# Side-chain replacements in a minibinder against NapD

The chaperone NapD presents a chemically mixed surface: β-strands carrying valines, leucines and isoleucines, interspersed with histidines and charged residues and bordered by helix and loop. A binder has to cover the nonpolar parts without leaving polar groups buried and unpaired.

Target sequence: MNYSGVLVSAFPGRYDEMLRELDTIEGVEVHQQDPDHNRCIIVIEAPDVTAEVDLFKAVSTLSGVADAALVVHNFEDDAVVCSSNT

Starting minibinder, 93 residues: SNAEEKTRKGFKFLPNAQPIFFSVKDMSDASTTKLTMIIASMVLDLMNEGGDATRTRRITLGDRRYELTIRQRPREDAKGPYYFYLMALVRLN

The predicted pose of the binder on its target:
Amino acid sequence: MNYSGVLVSAFPGRYDEMLRELDTIEGVEVHQQDPDHNRCIIVIEAPDVTAEVDLFKAVSTLSGVADAALVVHNFEDDAVVCSSNT
Amino acid sequence: SNAEEKTRKGFKFLPNAQPIFFSVKDMSDASTTKLTMIIASMVLDLMNEGGDATRTRRITLGDRRYELTIRQRPREDAKGPYYFYLMALVRLN
Repeated sequence: MNYSGVLVSAFPGRYDEMLRELDTIEGVEVHQQDPDHNRCIIVIEAPDVTAEVDLFKAVSTLSGVADAALVVHNFEDDAVVCSSNT
Repeated sequence: SNAEEKTRKGFKFLPNAQPIFFSVKDMSDASTTKLTMIIASMVLDLMNEGGDATRTRRITLGDRRYELTIRQRPREDAKGPYYFYLMALVRLN
């Protein structure tokens, strides 16, 4: 299984609509809400990267969603990858 | 590397921050979901704080205890300012 943490932002005035839409997608779970900035963190769970990307695109195309961006990604394999450039 | 490249092609990234990629062996689906959420939440908190900042949390995933540290470092390149992240996950038991 692959896991991604995604920051999802709603159009102005459509935050509650976005949450309802997100709740309809299997494999997507809303966790950290940040309503003061009209956004939340979701976790996408899928069996492979292709399925993960399909779910990400489904989220991105929800009518209440203005933007979706990857924050963190867990790979199933043995490789450890960090975002830092030290 | 092929899986990483597919991820980079398939996702949109934050305009001023690089995503964190990680893998942890022998971790249950429930623990991995929890860890993924915690990392994303800490990054969001750091982004809201801004600047050069660090968050440290002690977390329990199943019967394992960890100390998770994420440092946000502001940087600048030809395209402008951005954040990059250093992450350490240290098992305590």

Every structure and outcome here is a computed view of the interface, not a laboratory measurement. Each round makes its replacements in the baseline, meaning the best design so far, and is compared with it.

## Round 1: F22Q

Where F22Q is made, predicted affinity slips. Binder Phe22, in strand 1, lies against target Val72, His73 and Asn74, while its backbone hydrogen-bonds to that same stretch. With glutamine, the binder cannot be placed reliably. Glutamine could make the same backbone bonds, so the missing aromatic ring is the likely problem. The starting design remains the baseline.

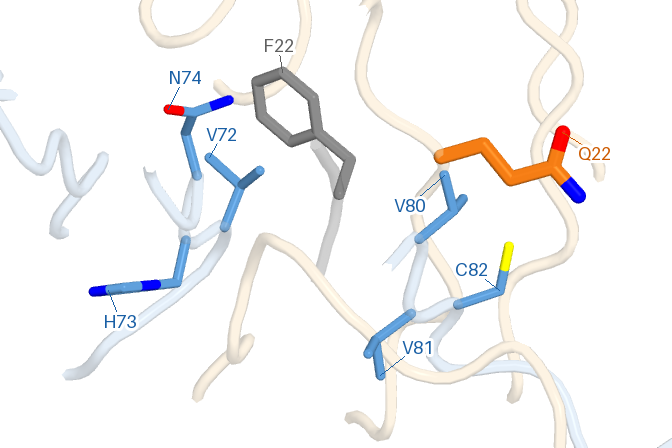
F22Q laid onto the earlier pose, with the old side chain gray, the new one orange, and target residues including Val72, His73 and Asn74 blue. Throughout, dashed lines are the polar contacts of just the one model drawn; the text goes by what most predictions agree on, which may be fewer bonds.

## Round 2: K6E/S23Q

Predicted affinity after K6E/S23Q stands about level with the baseline's. Binder Lys6, in helix 1, only grazes target Val49 and Val53, and glutamate still grazes Val49. Binder loop residue Ser23 hydrogen-bonds to the backbone of target Phe75, Asp77 and Ala79, whereas glutamine keeps only the Phe75 bond. The lost bonds seem to contribute little, and neither replacement is kept.

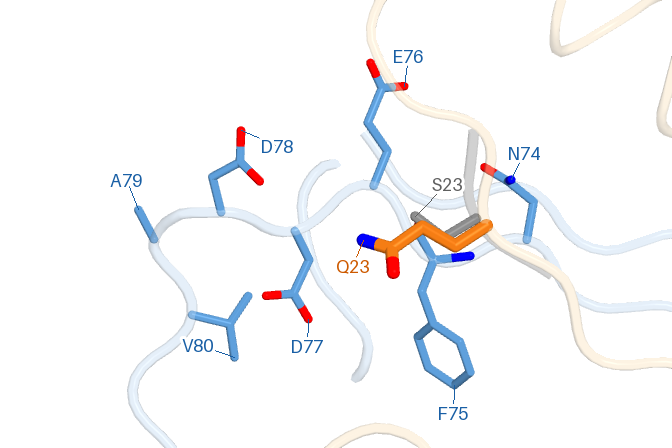
S23Q beside target residues Asn74 through Val80.

## Round 3: F22L/Y85N

As long as F22L/Y85N is included, the binder is expected to underperform the baseline. Leucine keeps binder position 22 hydrophobic but lacks the broad, flat face of phenylalanine. Binder Tyr85, in strand 4, makes backbone hydrogen bonds to target Ser83 and Ser84 before the change. The variant yields no dependable complex, so the two effects cannot be separated.

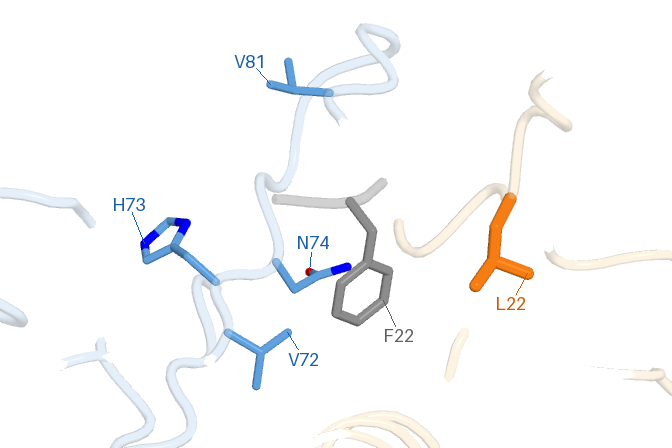
F22L laid onto the earlier pose, near target Val72, His73, Asn74 and Val81.

## Round 4: K12F/F22D

Provided K12F/F22D is present, the binder's modelled hold loosens. Binder loop residue Lys12 rests against target Phe56 and forms a salt bridge with Asp67, which phenylalanine cannot do. Aspartate at binder position 22 would bring a charge next to nonpolar target Val72. Either could hurt, and the binding geometry is too uncertain to say which.

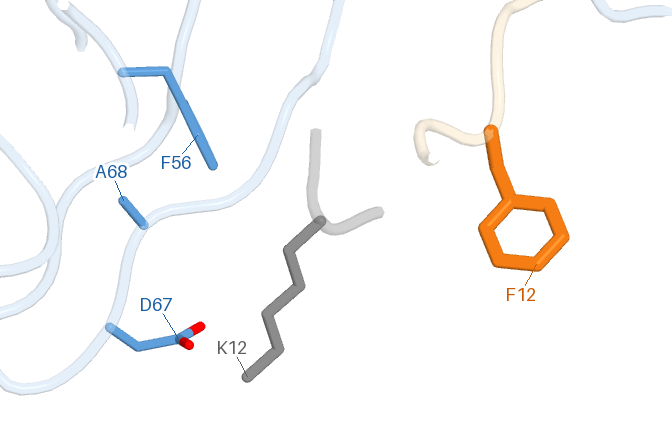
K12F laid onto the earlier pose, near target Phe56, Asp67 and Ala68.

## Round 5: F22S

The F22S variant, built from the baseline, is predicted to be the weaker binder. Again no convincing arrangement emerges. Serine is small and polar, and probably leaves bare the surface that binder Phe22 covers across target Val72 to Asn74. Phenylalanine stays.

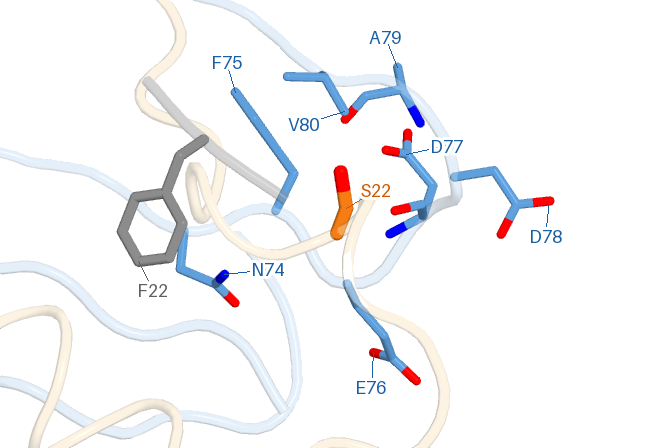
F22S laid onto the earlier pose, beside target Asn74 through Val80.

## Round 6: S23Q

With S23Q alone, computed affinity appears about the same as the baseline's. Binder Gln23 again hydrogen-bonds to the backbone of target Phe75 and gives up serine's bonds to Asp77 and Ala79. Hydrogen bonds to a loop compete with water and can cost flexibility, which may explain why losing these matters so little. The baseline keeps serine.

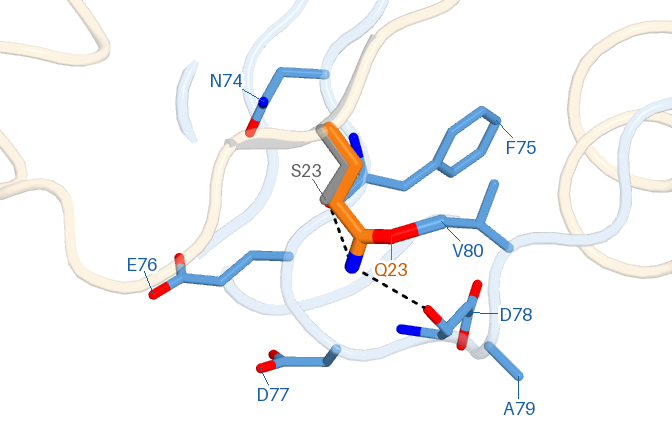
S23Q with nearby target residues including Phe75, Asp77 and Ala79.

## Round 7: T33K

Where T33K is made, predicted affinity climbs sharply. Binder Thr33, in helix 2, touches target Tyr3. Lysine preserves that contact and reaches target Glu29 to form a salt bridge. It plausibly suits this spot because its hydrocarbon stem can lie along a ring while its charged tip meets an acid.

Elsewhere, binder Leu14 gains contact with target Leu7, and binder Asp29 with target Met1, so small adjustments may contribute too. T33K is carried forward.

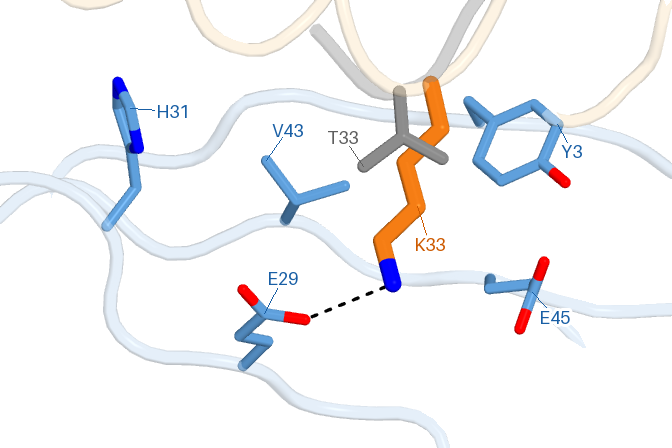
T33K among target Tyr3, Glu29, His31, Val43 and Glu45.

## Round 8: G10K/M37Y

Modelled affinity after G10K/M37Y stands below that of the new baseline. In binder helix 1, Lys10 contacts target Val53, which glycine only brushes. In helix 2, Met37 reaches target Glu29, His31 and Val43, but tyrosine retains only His31, and binder Ser41 loses its hydrogen bond to that histidine. A rigid ring may fit poorly here, although G10K could share the blame.

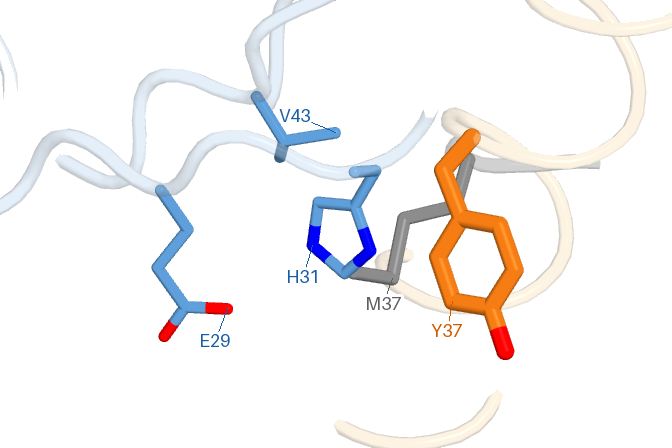
M37Y beside target Glu29, His31 and Val43.

## Round 9: I20M/A40Y

With I20M/A40Y included, the binder is predicted to underperform the baseline by a wide margin. Binder Ile20, in strand 1, pairs its backbone with target Val71 and His73 and touches Val72. Binder Ala40, in helix 2, faces target Ile41. The variant has no trustworthy placement. Crowding by the much larger tyrosine is a reasonable guess, but methionine's part is unresolved.

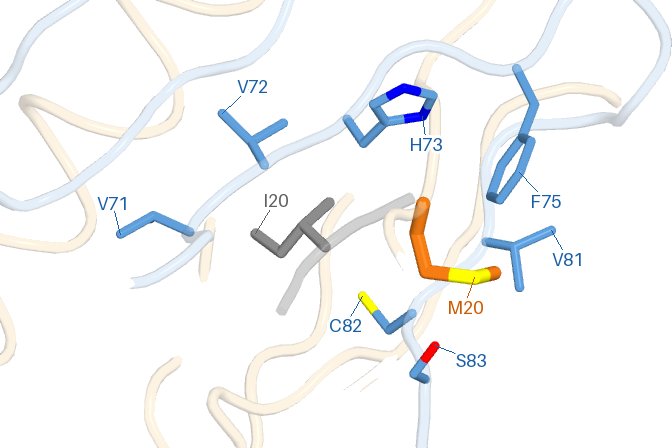
I20M laid onto the earlier pose, near target residues including Val71, Val72 and His73.

## Round 10: F11R/F22Q

Provided F11R/F22Q is present, the predicted hold loosens greatly. Binder loop residue Phe11 nestles among target Glu52, Val53, Phe56, Leu70 and His73. Neither Arg11 nor Gln22 maintains a consistent contact, and the binder shifts, with helix 1 losing contacts to target His73 and Phe75. F22Q is already unfavorable alone, and putting a charge into a largely nonpolar patch probably adds to the cost.

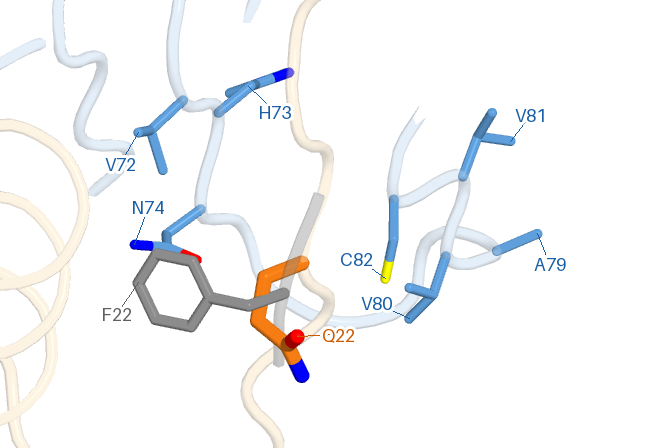
F22Q with target Val72 through Asn74 and Ala79 through Cys82.

## Round 11: I38Y/D45E

Built from the baseline, the I38Y/D45E variant is modelled as neither clearly stronger nor weaker. In binder helix 2, Ile38 skims target His31 and Asp45 hydrogen-bonds to target Gln32. Neither new side chain engages the target consistently, suggesting that both contacts are dispensable. The pair is not kept.

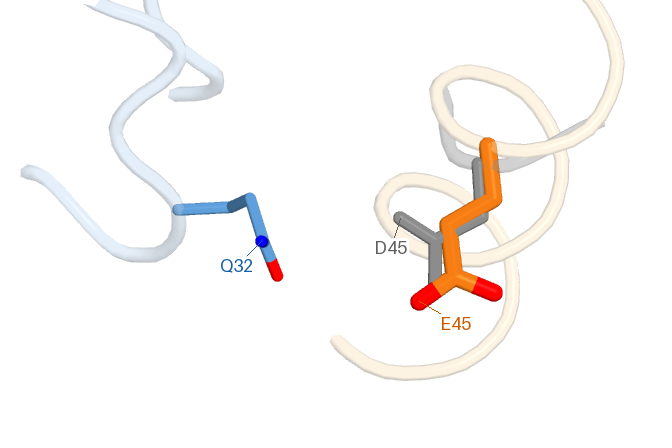
D45E beside target Gln32.

## Round 12: F84E

The F84E variant's predicted affinity is seemingly the same as the baseline's. Binder Phe84, in strand 4, leans on target Ser83 and Ser84, while glutamate finds no lasting partner. Small polar residues near a chain end probably offer a ring little worth burying. The baseline is unchanged.

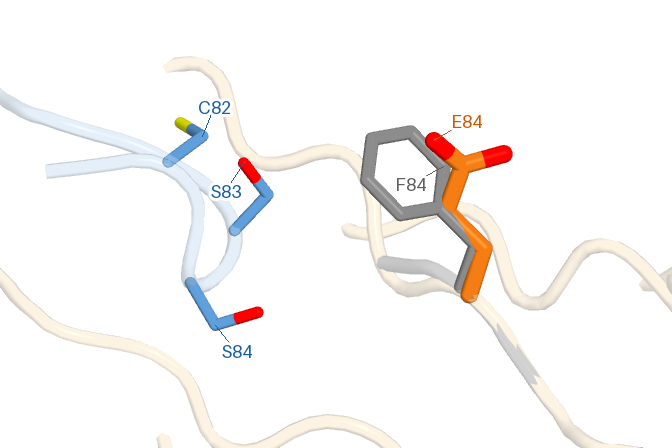
F84E near target Cys82, Ser83 and Ser84.

## Round 13: T7Q/D29G

Where T7Q/D29G is made, computed affinity drops. Binder Gln7 loses threonine's contact with target His73, and its helix 1 neighbors Ala3 and Glu4 leave target Phe75, although binder Lys6 picks up His73. Binder Gly29 keeps a backbone hydrogen bond to target Tyr3 but loses aspartate's packing against Met1 and Tyr3. Glycine may also destabilize helix 2, so either replacement could be responsible.

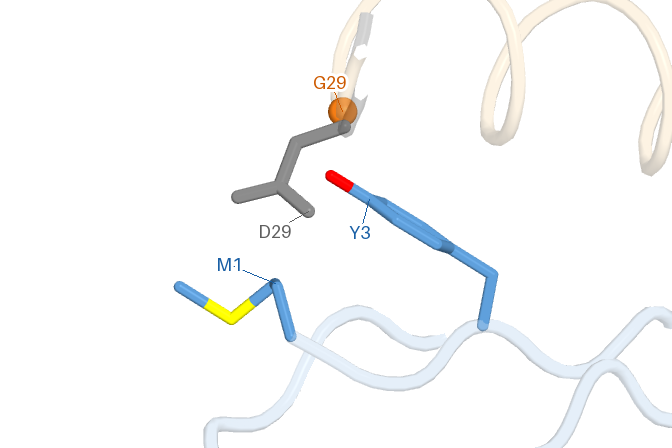
D29G beside target Met1 and Tyr3.

## Round 14: M37K/F84E

Predicted affinity after M37K/F84E stands above the baseline's. Binder Lys37 retains methionine's contacts with target His31 and Val43, including the backbone hydrogen bond to His31, and turns a simple contact with Glu29 into a salt bridge. Binder Glu84 again has no stable partner.

Since F84E alone changes little on this same baseline, M37K probably supplies the gain. Binder Lys33 and Lys37, one helical turn apart, now share target Glu29. Both M37K and F84E are carried forward.

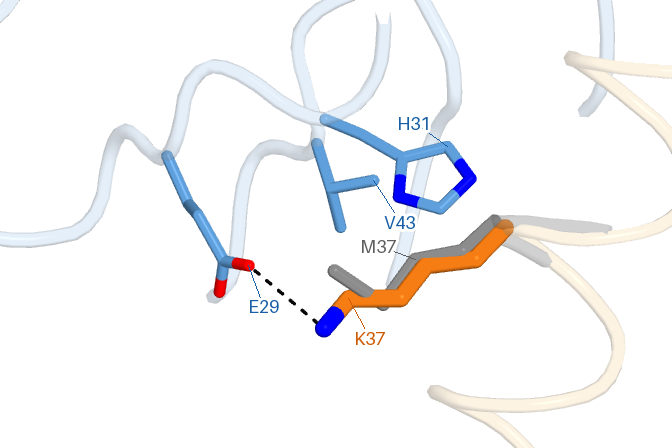
M37K with target Glu29, His31 and Val43.

## Round 15: F11R/M87L

As long as F11R/M87L is included, the binder is expected to trail the baseline. Binder Arg11 fails to take over phenylalanine's contacts around target Val53, Phe56 and Leu70. Binder Leu87, in strand 4, loses methionine's contact with target Cys82. The binder shifts, as in round 10, which points toward the shared arginine, though neither round tests it alone.

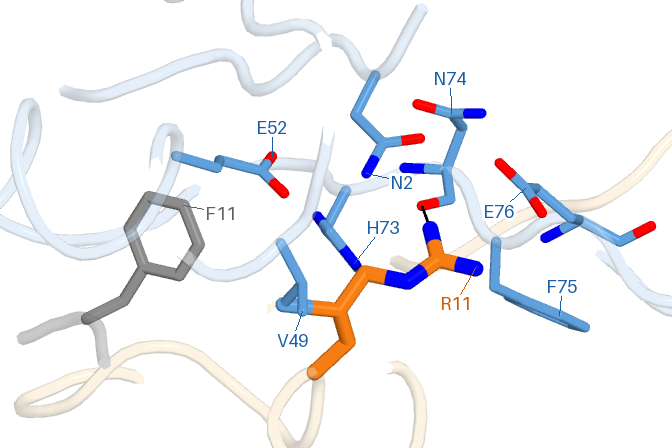
F11R with the old binder laid onto the new pose, near target residues including Val49, Glu52 and His73.

## Round 16: F22W/A40L

With F22W/A40L present, the modelled hold loosens dramatically. Binder Trp22 keeps the backbone bonds and the contact with target Asn74, but no longer covers Val72 and His73. Binder Leu40 reaches beyond target Ile41 to Gly5, Val71 and Val72, while binder Glu4, Phe11 and Thr36 each lose contact elsewhere. The added bulk at one or both positions may wedge the surfaces apart, so a side chain that touches more need not fit better.

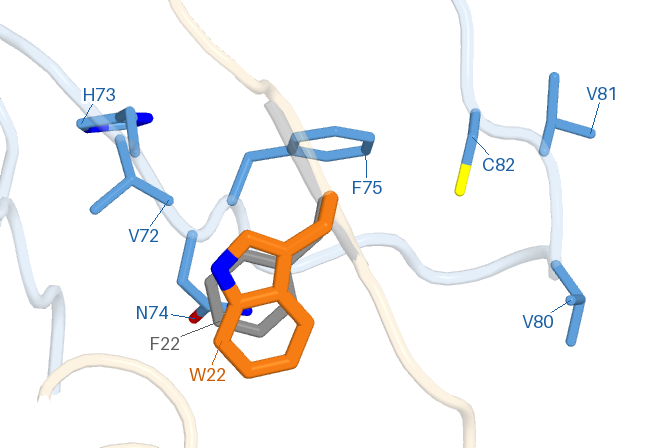
F22W near target Val72 through Phe75 and Val80 through Cys82.

## Round 17: T7V/Q18R

The T7V/Q18R variant, built from the baseline, is predicted to be the stronger binder. Binder Thr7 touches target His73, whereas valine also meets Val49 and Phe75. Exchanging a hydroxyl for a methyl preserves the shape and plausibly suits these nonpolar neighbors.

Binder loop residue Gln18 only brushes the target's C-terminal end, and arginine makes no persistent contact. The contacts thus favor valine as the explanation, but it is not tested separately. Both replacements are carried forward.

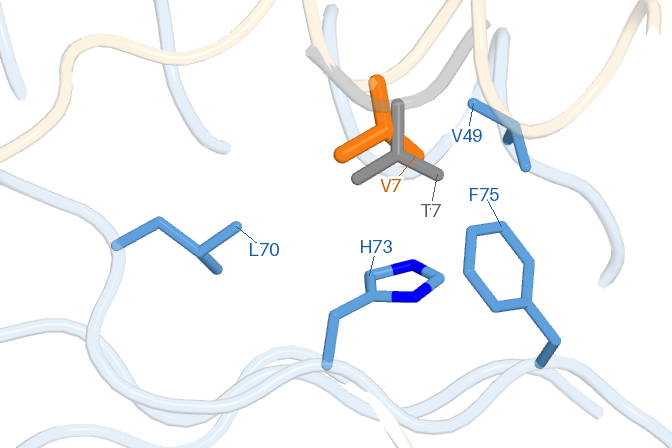
T7V among target Val49, Leu70, His73 and Phe75.

## Round 18: I20L/T32V

The I20L/T32V variant's computed affinity appears to match the baseline's. Binder Leu20 keeps the backbone pairing with target Val71 and His73 but loses isoleucine's contact with Val72. In binder helix 2, Val32 touches target Tyr3 and Asn74 just as threonine does. This valine finds no new neighbors, which may be why no benefit shows. Neither replacement is kept.

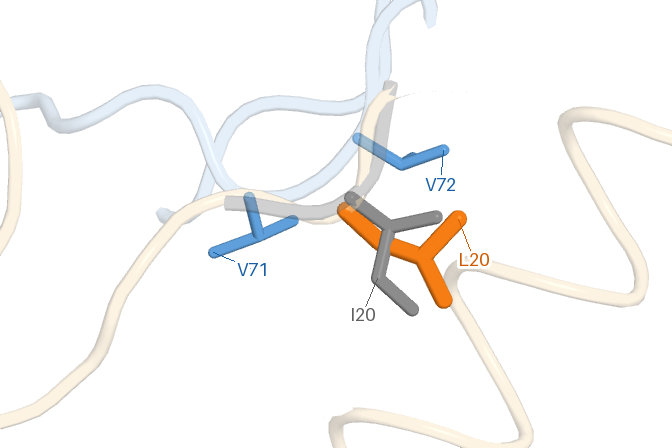
I20L beside target Val71 and Val72.

## The resulting design: T7V/Q18R/T33K/M37K/F84E

The overall best is the round 17 design. It is predicted to bind far better than the start, and its interface is modelled with confidence.

Final sequence: SNAEEKVRKGFKFLPNARPIFFSVKDMSDASTKKLTKIIASMVLDLMNEGGDATRTRRITLGDRRYELTIRQRPREDAKGPYYEYLMALVRLN

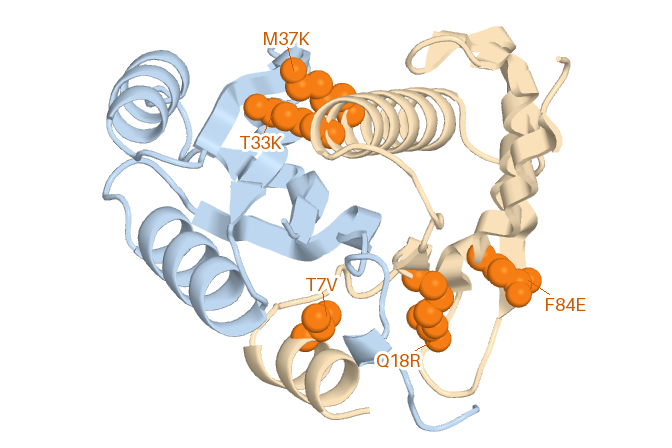
The whole final complex, with the target pale blue, the binder pale orange, and side chains that differ from the start as orange spheres.

## What NapD wants from a binder

The predictions favor a binder strand, through positions 20 and 22, whose backbone pairs with target Val71 to Phe75. Phenylalanine is preferred at binder position 22, where every variant carrying something else fares worse, and apparently at position 11, against target Val53, Phe56 and Leu70. Around these, the predictions favor lysines at binder positions 33 and 37 to meet target Glu29. Paired replacements also suggest a small hydrophobic residue such as valine at binder position 7, and alanine at 40.

Binder positions 6, 23, 32, 38, 45 and 84 tolerate the replacements tried, and position 20 accepts leucine. The predictions argue against removing either of the rings at 11 and 22 and, less certainly, against bulk at 40, tyrosine at 37, glutamine at 7 and glycine at 29.